Nanobody recognition of a Microbulbifer DUF6795 protein

The target is a DUF6795 domain-containing protein from Microbulbifer.

Target sequence: MAFLNPLKACTFSEMKIRLTLNGEPAAGAKVIRTIDWKDEQVDFFTSDEDGNIDLPAKFESSFTQALPVEFISSQSINVEYKNNNYLIWIYAKRNPGENSEMNGNPINLTCELSDEPKTERKFKSAVKTSCKFI

Starting nanobody, numbered sequentially along the chain: QVQLVESGGGLVQPGGRLRLSCAASGFIRGPHHQQWYRQSPGTERELVAAILSIDGFTDYGDSVKGRFTISRDNAKTTVYLEMNSLKPEDTATYYCSAVHAGKPYWGRGTQVTVSS

The two are predicted to dock like this:
């Protein structure tokens, strides 16, 4: 008998990020990830000596499949560095597939903290970000 | 029992404007996303606008961007859709929706008709 494999919704795809401040690596920066789908989840990470950080993918079990169900996972990434706070990413992930934020592509970002985040449309959804895709 | 009630729909001429309201009754705790969807007969529902619990970030469907504005009165948990420069293709039933704890809630819808 085939058994259910509960579908897992990807609420946040893996992101590899390099942080800089005025062009210099933002080493030891505190990275705060907030994901809100079923409940608000807050994670903390620290960038390495080169300003690099890997934010791993996040999955939740999906329990809704009998009717059209609107999947919306809101994502934000804030960085605390040298007594300042920088918003670098806000996105509404409306597709539970891995890497749907980047239309199926791996997500690699460079984020200059002195840049002002701007709202732009990435594929079918708006994103507010100071980061550039590699 | 959470109920979402839309109001403000009606008949309007092309180029006109309408303001839809969505009031929540009942009890919703914690963060939730609020949205407007629309549906014409024979079509699937499509996202019109969304406002996220995080930072109040807004997003719009391609066909309404620049013409429609979503907003929220957090004190009263009321969501609005300001519709400007209306076109006949905006004719649809408009639904208010909220997503809380992964569970969607829907209103009954309000009809918007854009016609000469």
């Amino acid at each position: 008998m085939a058994f259910l494999n509960p579908l897992k919704a990807c609420t946040f795809s893996e992101m590899k990020i390099r942080l800089t401040l005025n062009g210099e690596p933002a080493a030891g920066a505190k990275v705060i990830r907030t994901i809100d789908w079923k409940d608000e989840q807050v994670d903390f990470f620290t960038s390495d000596e080169d300003g690099n950080i890997d934010l791993p993918a996040k999955f939740e079990s999906s329990f809704t499949q009998a009717l059209p169900v609107e999947f919306i996972s809101s994502q934000s990434i804030n960085v605390e560095y040298k007594n300042n706070n920088y918003l670098i990413w806000i996105y509404a992930k409306r597709n539970p597939g891995e890497n749907s934020e980047m239309n199926g592509n791996p997500i690699n970002l460079t984020c200059e903290l002195s840049d002002e985040p701007k709202t732009e449309r990435k594929f079918k959804s708006a994103v507010k970000t100071s980061c550039k895709f590699i | 029992q959470v109920q979402l009630v839309e109001s403000g729909g009606g008949l309007v001429q092309p180029g006109g404007r309408l303001r839809l309201s969505c009031a929540a009754s009942g009890f919703i705790r914690g963060p939730h996303h609020q949205q407007w969807y629309r549906q014409s007969p024979g079509t699937e529902r499509e996202l019109v606008a969304a406002i996220l619990s995080i930072d109040g970030f807004t997003d719009y469907g391609d066909s309404v961007k620049g013409r429609f504005t979503i907003s929220r009165d957090n004190a009263k948990t009321t969501v609005y859709l300001e519709m400007n420069s209306l076109k006949p293709e905006d004719t649809a039933t408009y639904y208010c929706s909220a997503v809380h704890a992964g569970k969607p809630y829907w209103g009954r819808g309000t009809q918007v008709t854009v016609s000469s």

Every structure and binding outcome here is a computed prediction, and none has been measured.

The first candidate is D55F, in the binder's CDR2, where Asp55 lies against target Ile90 and forms a salt bridge with target Lys128. Versus the starting design, it is predicted to be the weaker binder. No reliable binding geometry emerges. Phenylalanine could suit an isoleucine neighbor, but it cannot pair with the lysine's charge, which is the likely cost.

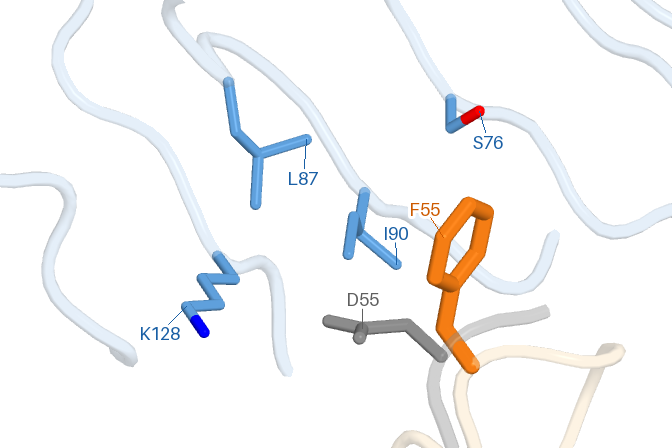
D55F overlaid on the earlier pose near target Ile90 and Lys128, with the old side chain gray, the new one orange and target residues blue. These views use one predicted model apiece and draw its polar contacts as dashes; the text goes by what most predictions agree on, which may be fewer bonds.

V99I enlarges a CDR3 valine that only grazes target Trp37 and Glu70. Predicted binding deteriorates relative to the starting design. The model cannot place this candidate with confidence, and such faint original contacts do not explain why an extra methylene should matter.

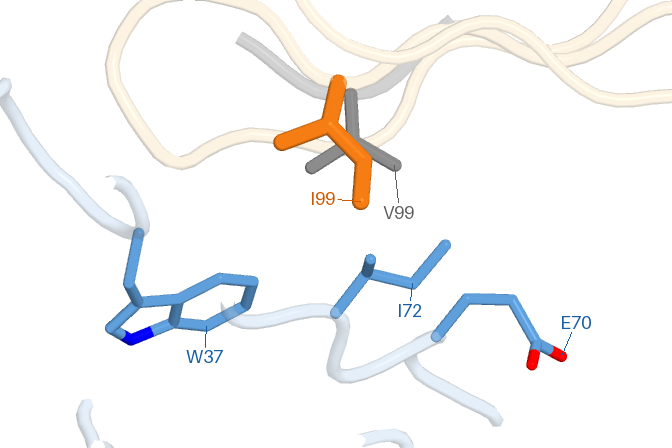
V99I overlaid on the earlier pose, with target Trp37, Glu70 and Ile72.

The next candidate is L47T+L52A+I54R+A101V. Framework Leu47 rests on target Arg94. In CDR2, Leu52 meets target Ser74 and Ala92, and Ile54 meets target Thr34, Ser74 and Ser76, while CDR3 Ala101 brushes target Trp37 and Lys38. In short, binding is expected to be worse. The arrangement of the complex becomes uncertain. Shrinking both leucines and charging position 54 may strip away nonpolar packing, though no single mutation can be blamed.

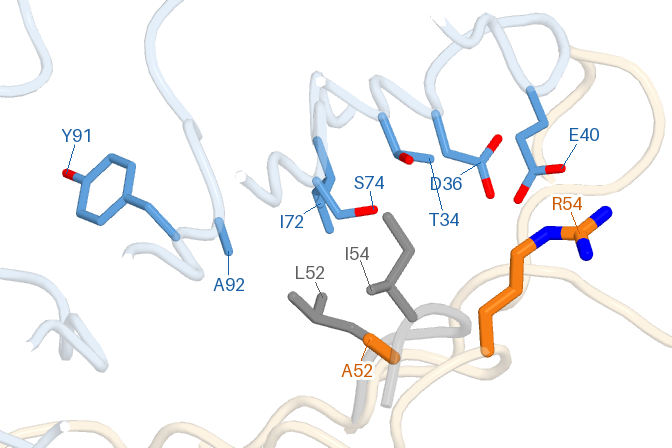
I54R and L52A overlaid on the earlier pose, with target Thr34, Ser74 and Ala92.

L52I alters only the shape of the binder side chain that sits on target Ser74 and Ala92. The predicted call is that binding is down, and no dependable pose is found. Isoleucine branches closer to the backbone than leucine and may fit poorly against these strand residues, despite being similarly hydrophobic.

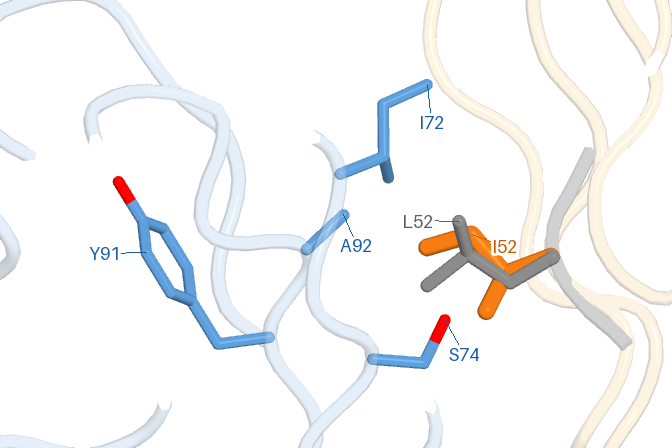
L52I beside target Ile72, Ser74 and Ala92.

I54D puts a carboxylate where the binder's isoleucine covers target Thr34, Ser74 and Ser76. Versus the starting design, this candidate is predicted to bind more weakly. Its placement is unresolved. Although these neighbors carry hydroxyls, a charge here may pay a desolvation penalty, and the nearby target Asp36 could repel it.

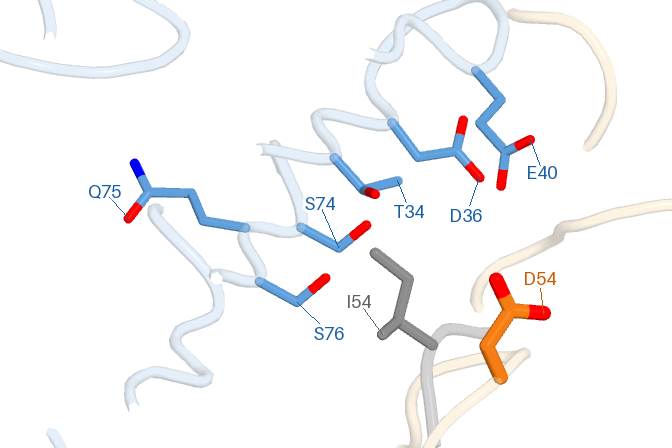
I54D beside target Thr34, Asp36, Ser74 and Ser76.

S53N replaces a CDR2 serine that hydrogen-bonds to target Asp36. Predicted binding improves, and this candidate becomes the current lead. Asn53 itself has no lasting contact. Elsewhere, binder Ile54 reaches target Ile90, and binder Thr58 hydrogen-bonds to target Arg121, which gives up its salt bridges to binder Asp59 and Asp62 and its unfavorable proximity to binder Lys65. The benefit may come indirectly, from a resettling of CDR2.

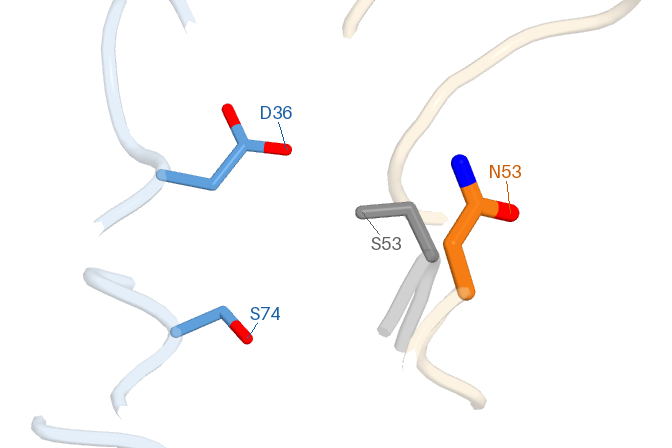
S53N beside target Asp36 and Ser74.

In I54L+D55R+H100D+A101R, the outgoing Ile54 touches target Ser76 and Ile90, and Asp55 engages target Ile90 and Lys128. In CDR3, His100 has no regular partner and Ala101 skims target Lys38. The expected result is worse binding than the current lead's. Leu54 shifts to target Ser74 and Gln75, while Arg55 hydrogen-bonds to target Asn78 and lies on target Leu87. Asp100 and Arg101 add little contact. Losing the Lys128 salt bridge is a plausible cause, but the mutations cannot be separated.

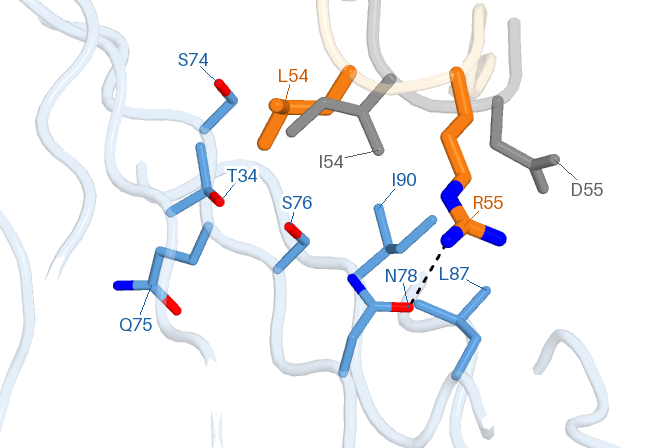
I54L and D55R with target Ser74, Gln75, Asn78, Leu87 and Ile90.

P104S changes a CDR3 proline that has no persistent contact with the target. Here the prediction is that binding is down. Ser104 finds no partner either, while binder Gln35 leaves target Ile72 and binder Thr58 loses its hydrogen bonds to target Arg121. In this setting, serine may loosen the loop without gaining anything in return.

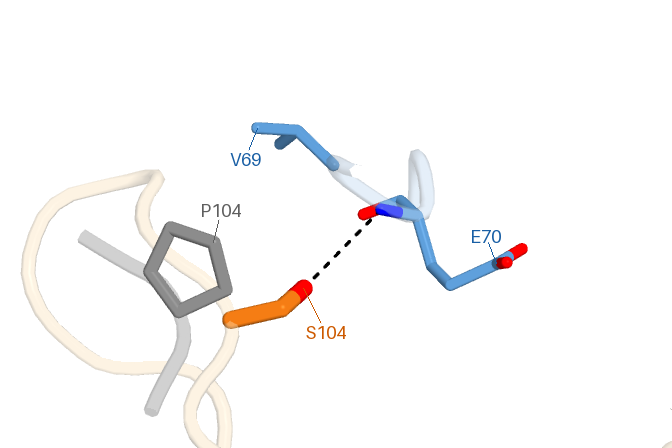
P104S near target Val69 and Glu70.

D55F is next applied to the current lead, whose Asp55 still contacts target Ile90 and pairs with target Lys128. Versus that lead, it is modelled as a far weaker binder, and no credible pose results. Seeing a loss in both backgrounds strengthens the inference that the acidic side chain matters.

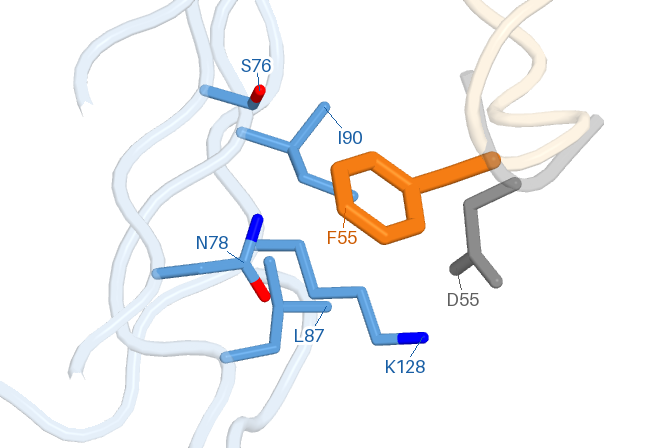
D55F overlaid on the earlier pose, with target Leu87, Ile90 and Lys128.

I54L+D55G+T58I+A101R alters the binder's Ile54, on target Ser76 and Ile90; Asp55, on target Ile90 and Lys128; Thr58, hydrogen-bonded to target Arg121; and Ala101, at the fringe of target Lys38. Predicted binding deteriorates sharply, with no well-defined complex. Glycine cannot form the salt bridge and isoleucine lacks threonine's hydroxyl, so the combined loss of polar anchors may be responsible.

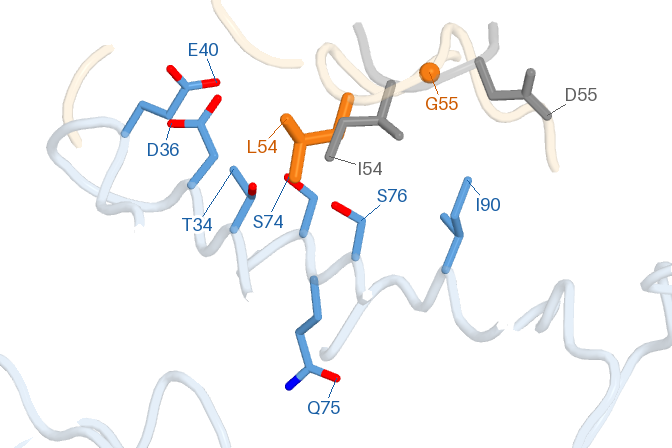
I54L and D55G with target Ser74, Ser76 and Ile90.

L52M substitutes a flexible, unbranched chain for the binder leucine on target Ser74 and Ala92. In brief, binding is expected to be much worse. Met52 keeps only the Ala92 contact, and binder Thr58 lets go of target Arg121. Methionine may fill this space less firmly than leucine.

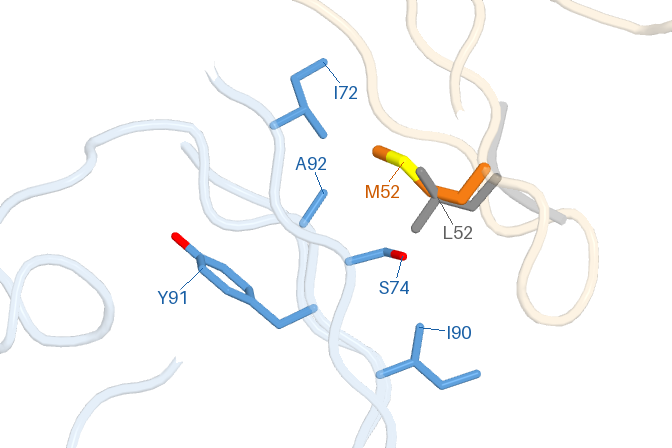
L52M beside target Ser74 and Ala92.

I54W brings a large indole to the place where the binder's isoleucine meets target Ser76 and Ile90. The computed verdict is that binding is far down. The candidate has no convincing placement, perhaps because the ring is too bulky to lie against the target's strands here.

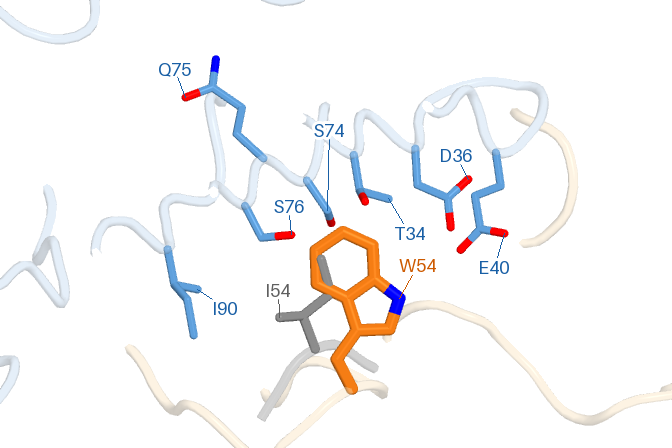
I54W beside target Ser74, Ser76 and Ile90.

L47D+L52F+I54T+G102E replaces binder Leu47, on target Arg94; Leu52, on target Ser74 and Ala92; Ile54, on target Ser76 and Ile90; and CDR3 Gly102, whose backbone hydrogen-bonds to that of target Lys38. Versus the current lead, this is predicted to be a much weaker binder. Its pose is indeterminate. Reduced nonpolar packing at 47 and 54 or the loss of glycine's backbone freedom could contribute, and the result says little about Phe52 alone.

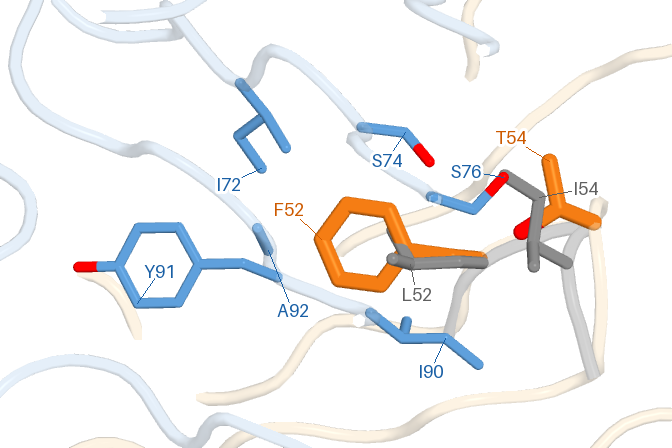
L52F and I54T overlaid on the earlier pose, with target Ser74, Ser76, Ile90 and Ala92.

The next combination is H32W+L52Y+A101R+P104S. In the binder, CDR1 His32 hydrogen-bonds to target Asp36, Leu52 sits on target Ser74 and Ala92, Ala101 grazes target Lys38, and Pro104 has no fixed partner. Predicted binding improves greatly, and all of these mutations pass into the new lead.

Tyr52 lies against target Ile72 and Ala92 and hydrogen-bonds to target Arg94. Binder Gln35 gains a hydrogen bond to that arginine, and binder Tyr37 gains one to target Glu70. Ser104, unfavorable on its own earlier, now bonds to the backbone of target Glu70, whereas Trp32 and Arg101 make little contact. Tyrosine's ring and hydroxyl seem suited to this mixed surface, but this candidate alone cannot apportion the credit.

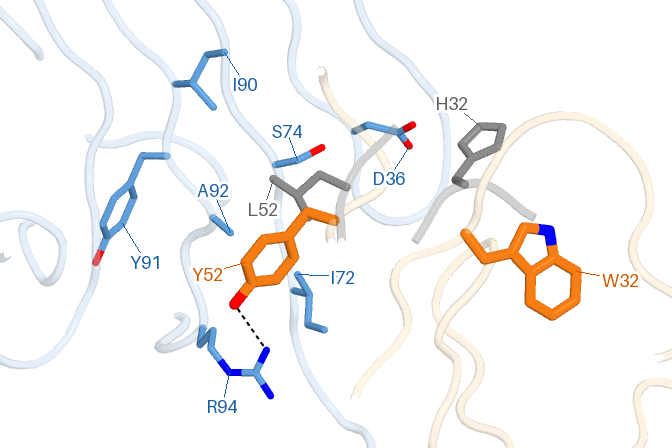
L52Y and H32W with target Asp36, Ile72, Ala92 and Arg94.

L47M+I54L+S97T+R101P changes binder Leu47, on target Arg94; Ile54, now on target Ser74 and Ser76; CDR3 Ser97, hydrogen-bonded to target Glu70; and Arg101, lightly touching target Trp37 and Lys38. The expected upshot is far worse binding. No trustworthy pose remains. Proline may distort CDR3, or several modest shape changes may add up.

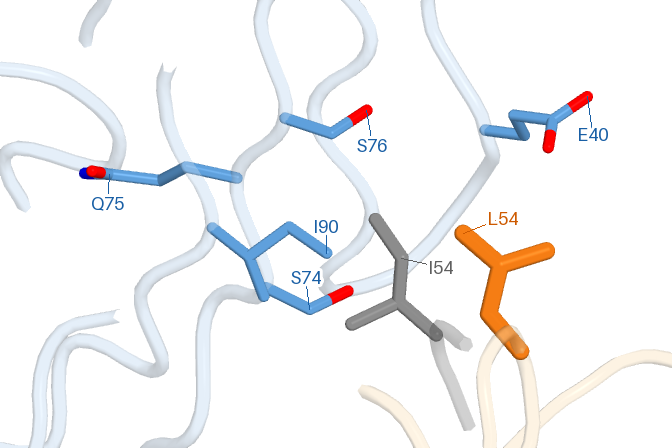
I54L overlaid on the earlier pose, with target Ser74, Ser76 and Ile90.

Y52L restores the original leucine where the current lead's tyrosine contacts target Ile72 and Ala92 and hydrogen-bonds to target Arg94. The prediction is that binding is steeply down. Leu52 touches only Ala92, and binder Gln35 and Tyr37 also lose their hydrogen bonds to Arg94. This reversion isolates Tyr52 as important to the lead, probably because it both packs and holds the arginine in place for other partners.

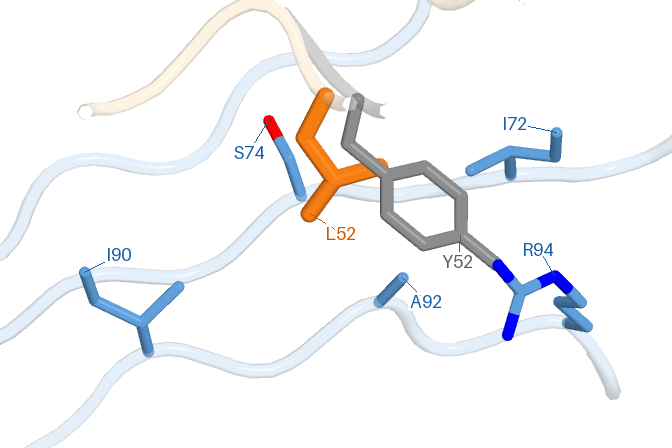
Y52L beside target Ile72, Ala92 and Arg94.

K103I replaces a CDR3 lysine that makes no sustained contact with the target. Versus the current lead, this candidate is predicted to be the stronger binder, and it takes over as lead. Ile103 settles against target Leu67, and the flanking binder residues Gly102 and Ser104 form backbone-to-backbone hydrogen bonds with target Glu70 and Pro68, respectively. Binder Tyr37 stops packing against Glu70, and binder Ser97 loses its bond to it. The new hydrophobic contact plausibly draws the two loops into register.

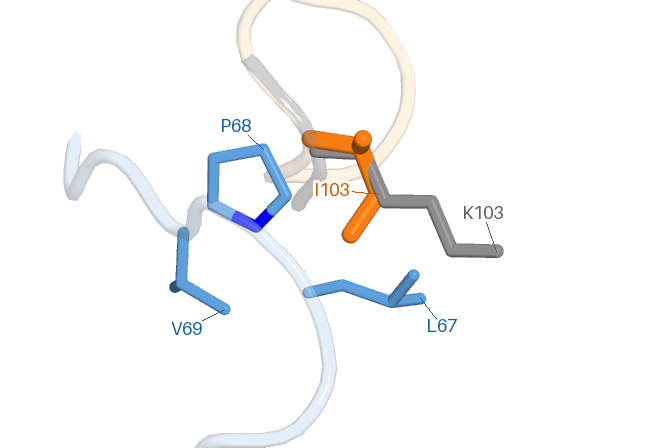
K103I beside target Leu67, Pro68 and Val69.

Y52M exchanges the binder tyrosine that now packs against target Ile72, Ala92 and Arg94 and hydrogen-bonds to the arginine. Predicted binding deteriorates markedly. Met52 retains only Ala92, binder Tyr37 loses its bond to Arg94, and binder Phe57 leaves target Tyr91. Like leucine, methionine offers neither a broad ring nor a hydroxyl, which likely explains the similar loss.

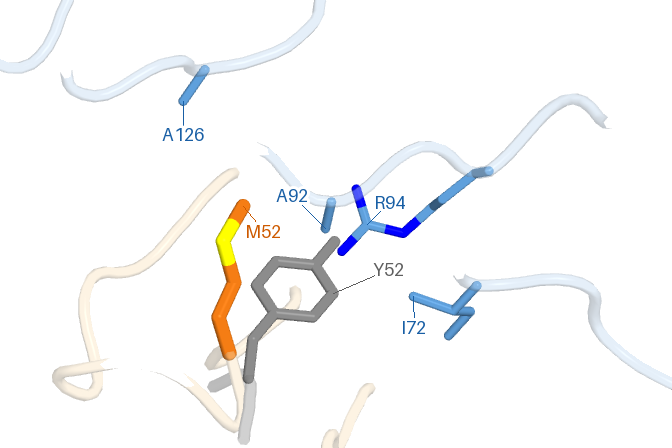
Y52M beside target Ile72, Ala92 and Arg94.

The best design overall is the lead obtained with K103I, carrying H32W+L52Y+S53N+A101R+K103I+P104S. It is predicted to bind far better than the starting nanobody, with a confidently modelled interface.

Final sequence: QVQLVESGGGLVQPGGRLRLSCAASGFIRGPWHQQWYRQSPGTERELVAAIYNIDGFTDYGDSVKGRFTISRDNAKTTVYLEMNSLKPEDTATYYCSAVHRGISYWGRGTQVTVSS

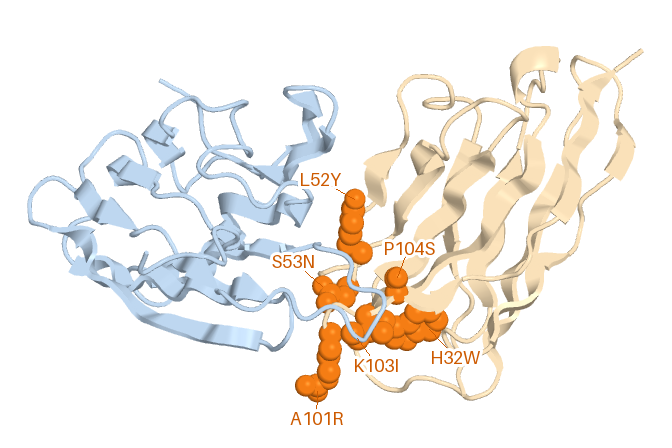
The final complex, with the target pale blue, the binder pale orange and side chains that differ from the start shown as orange spheres.

The predictions favor an interface centered on binder Tyr52, with its ring against target Ile72 and Ala92 and its hydroxyl available to target Arg94. Binder Gln35 and Tyr37 extend this network by hydrogen-bonding to target Glu70 and Arg94. The rest of CDR2 does best with asparagine at 53, which bonds to target Asp36 and Ser74 in the final model, isoleucine at 54, and aspartate at 55 opposite target Lys128. Binder Phe57 covers target Ile90, Tyr91 and Ala126 through Lys128, and binder Asp59 and Asp62 pair with target Arg121, although these positions were never varied. In CDR3, the models favor valine at 99 and a hydrophobic residue at 103 against target Leu67, flanked by backbone hydrogen bonds.

The predictions disfavor aliphatic replacements for Tyr52, an acid or a bulky ring at binder position 54, and giving up the negative charge at 55. Even conservative swaps such as L52I and V99I lower predicted binding, so shape appears to count alongside hydrophobicity. Serine at 104 seems to depend on its surroundings, and the individual value of binder Trp32 and Arg101 remains unestablished.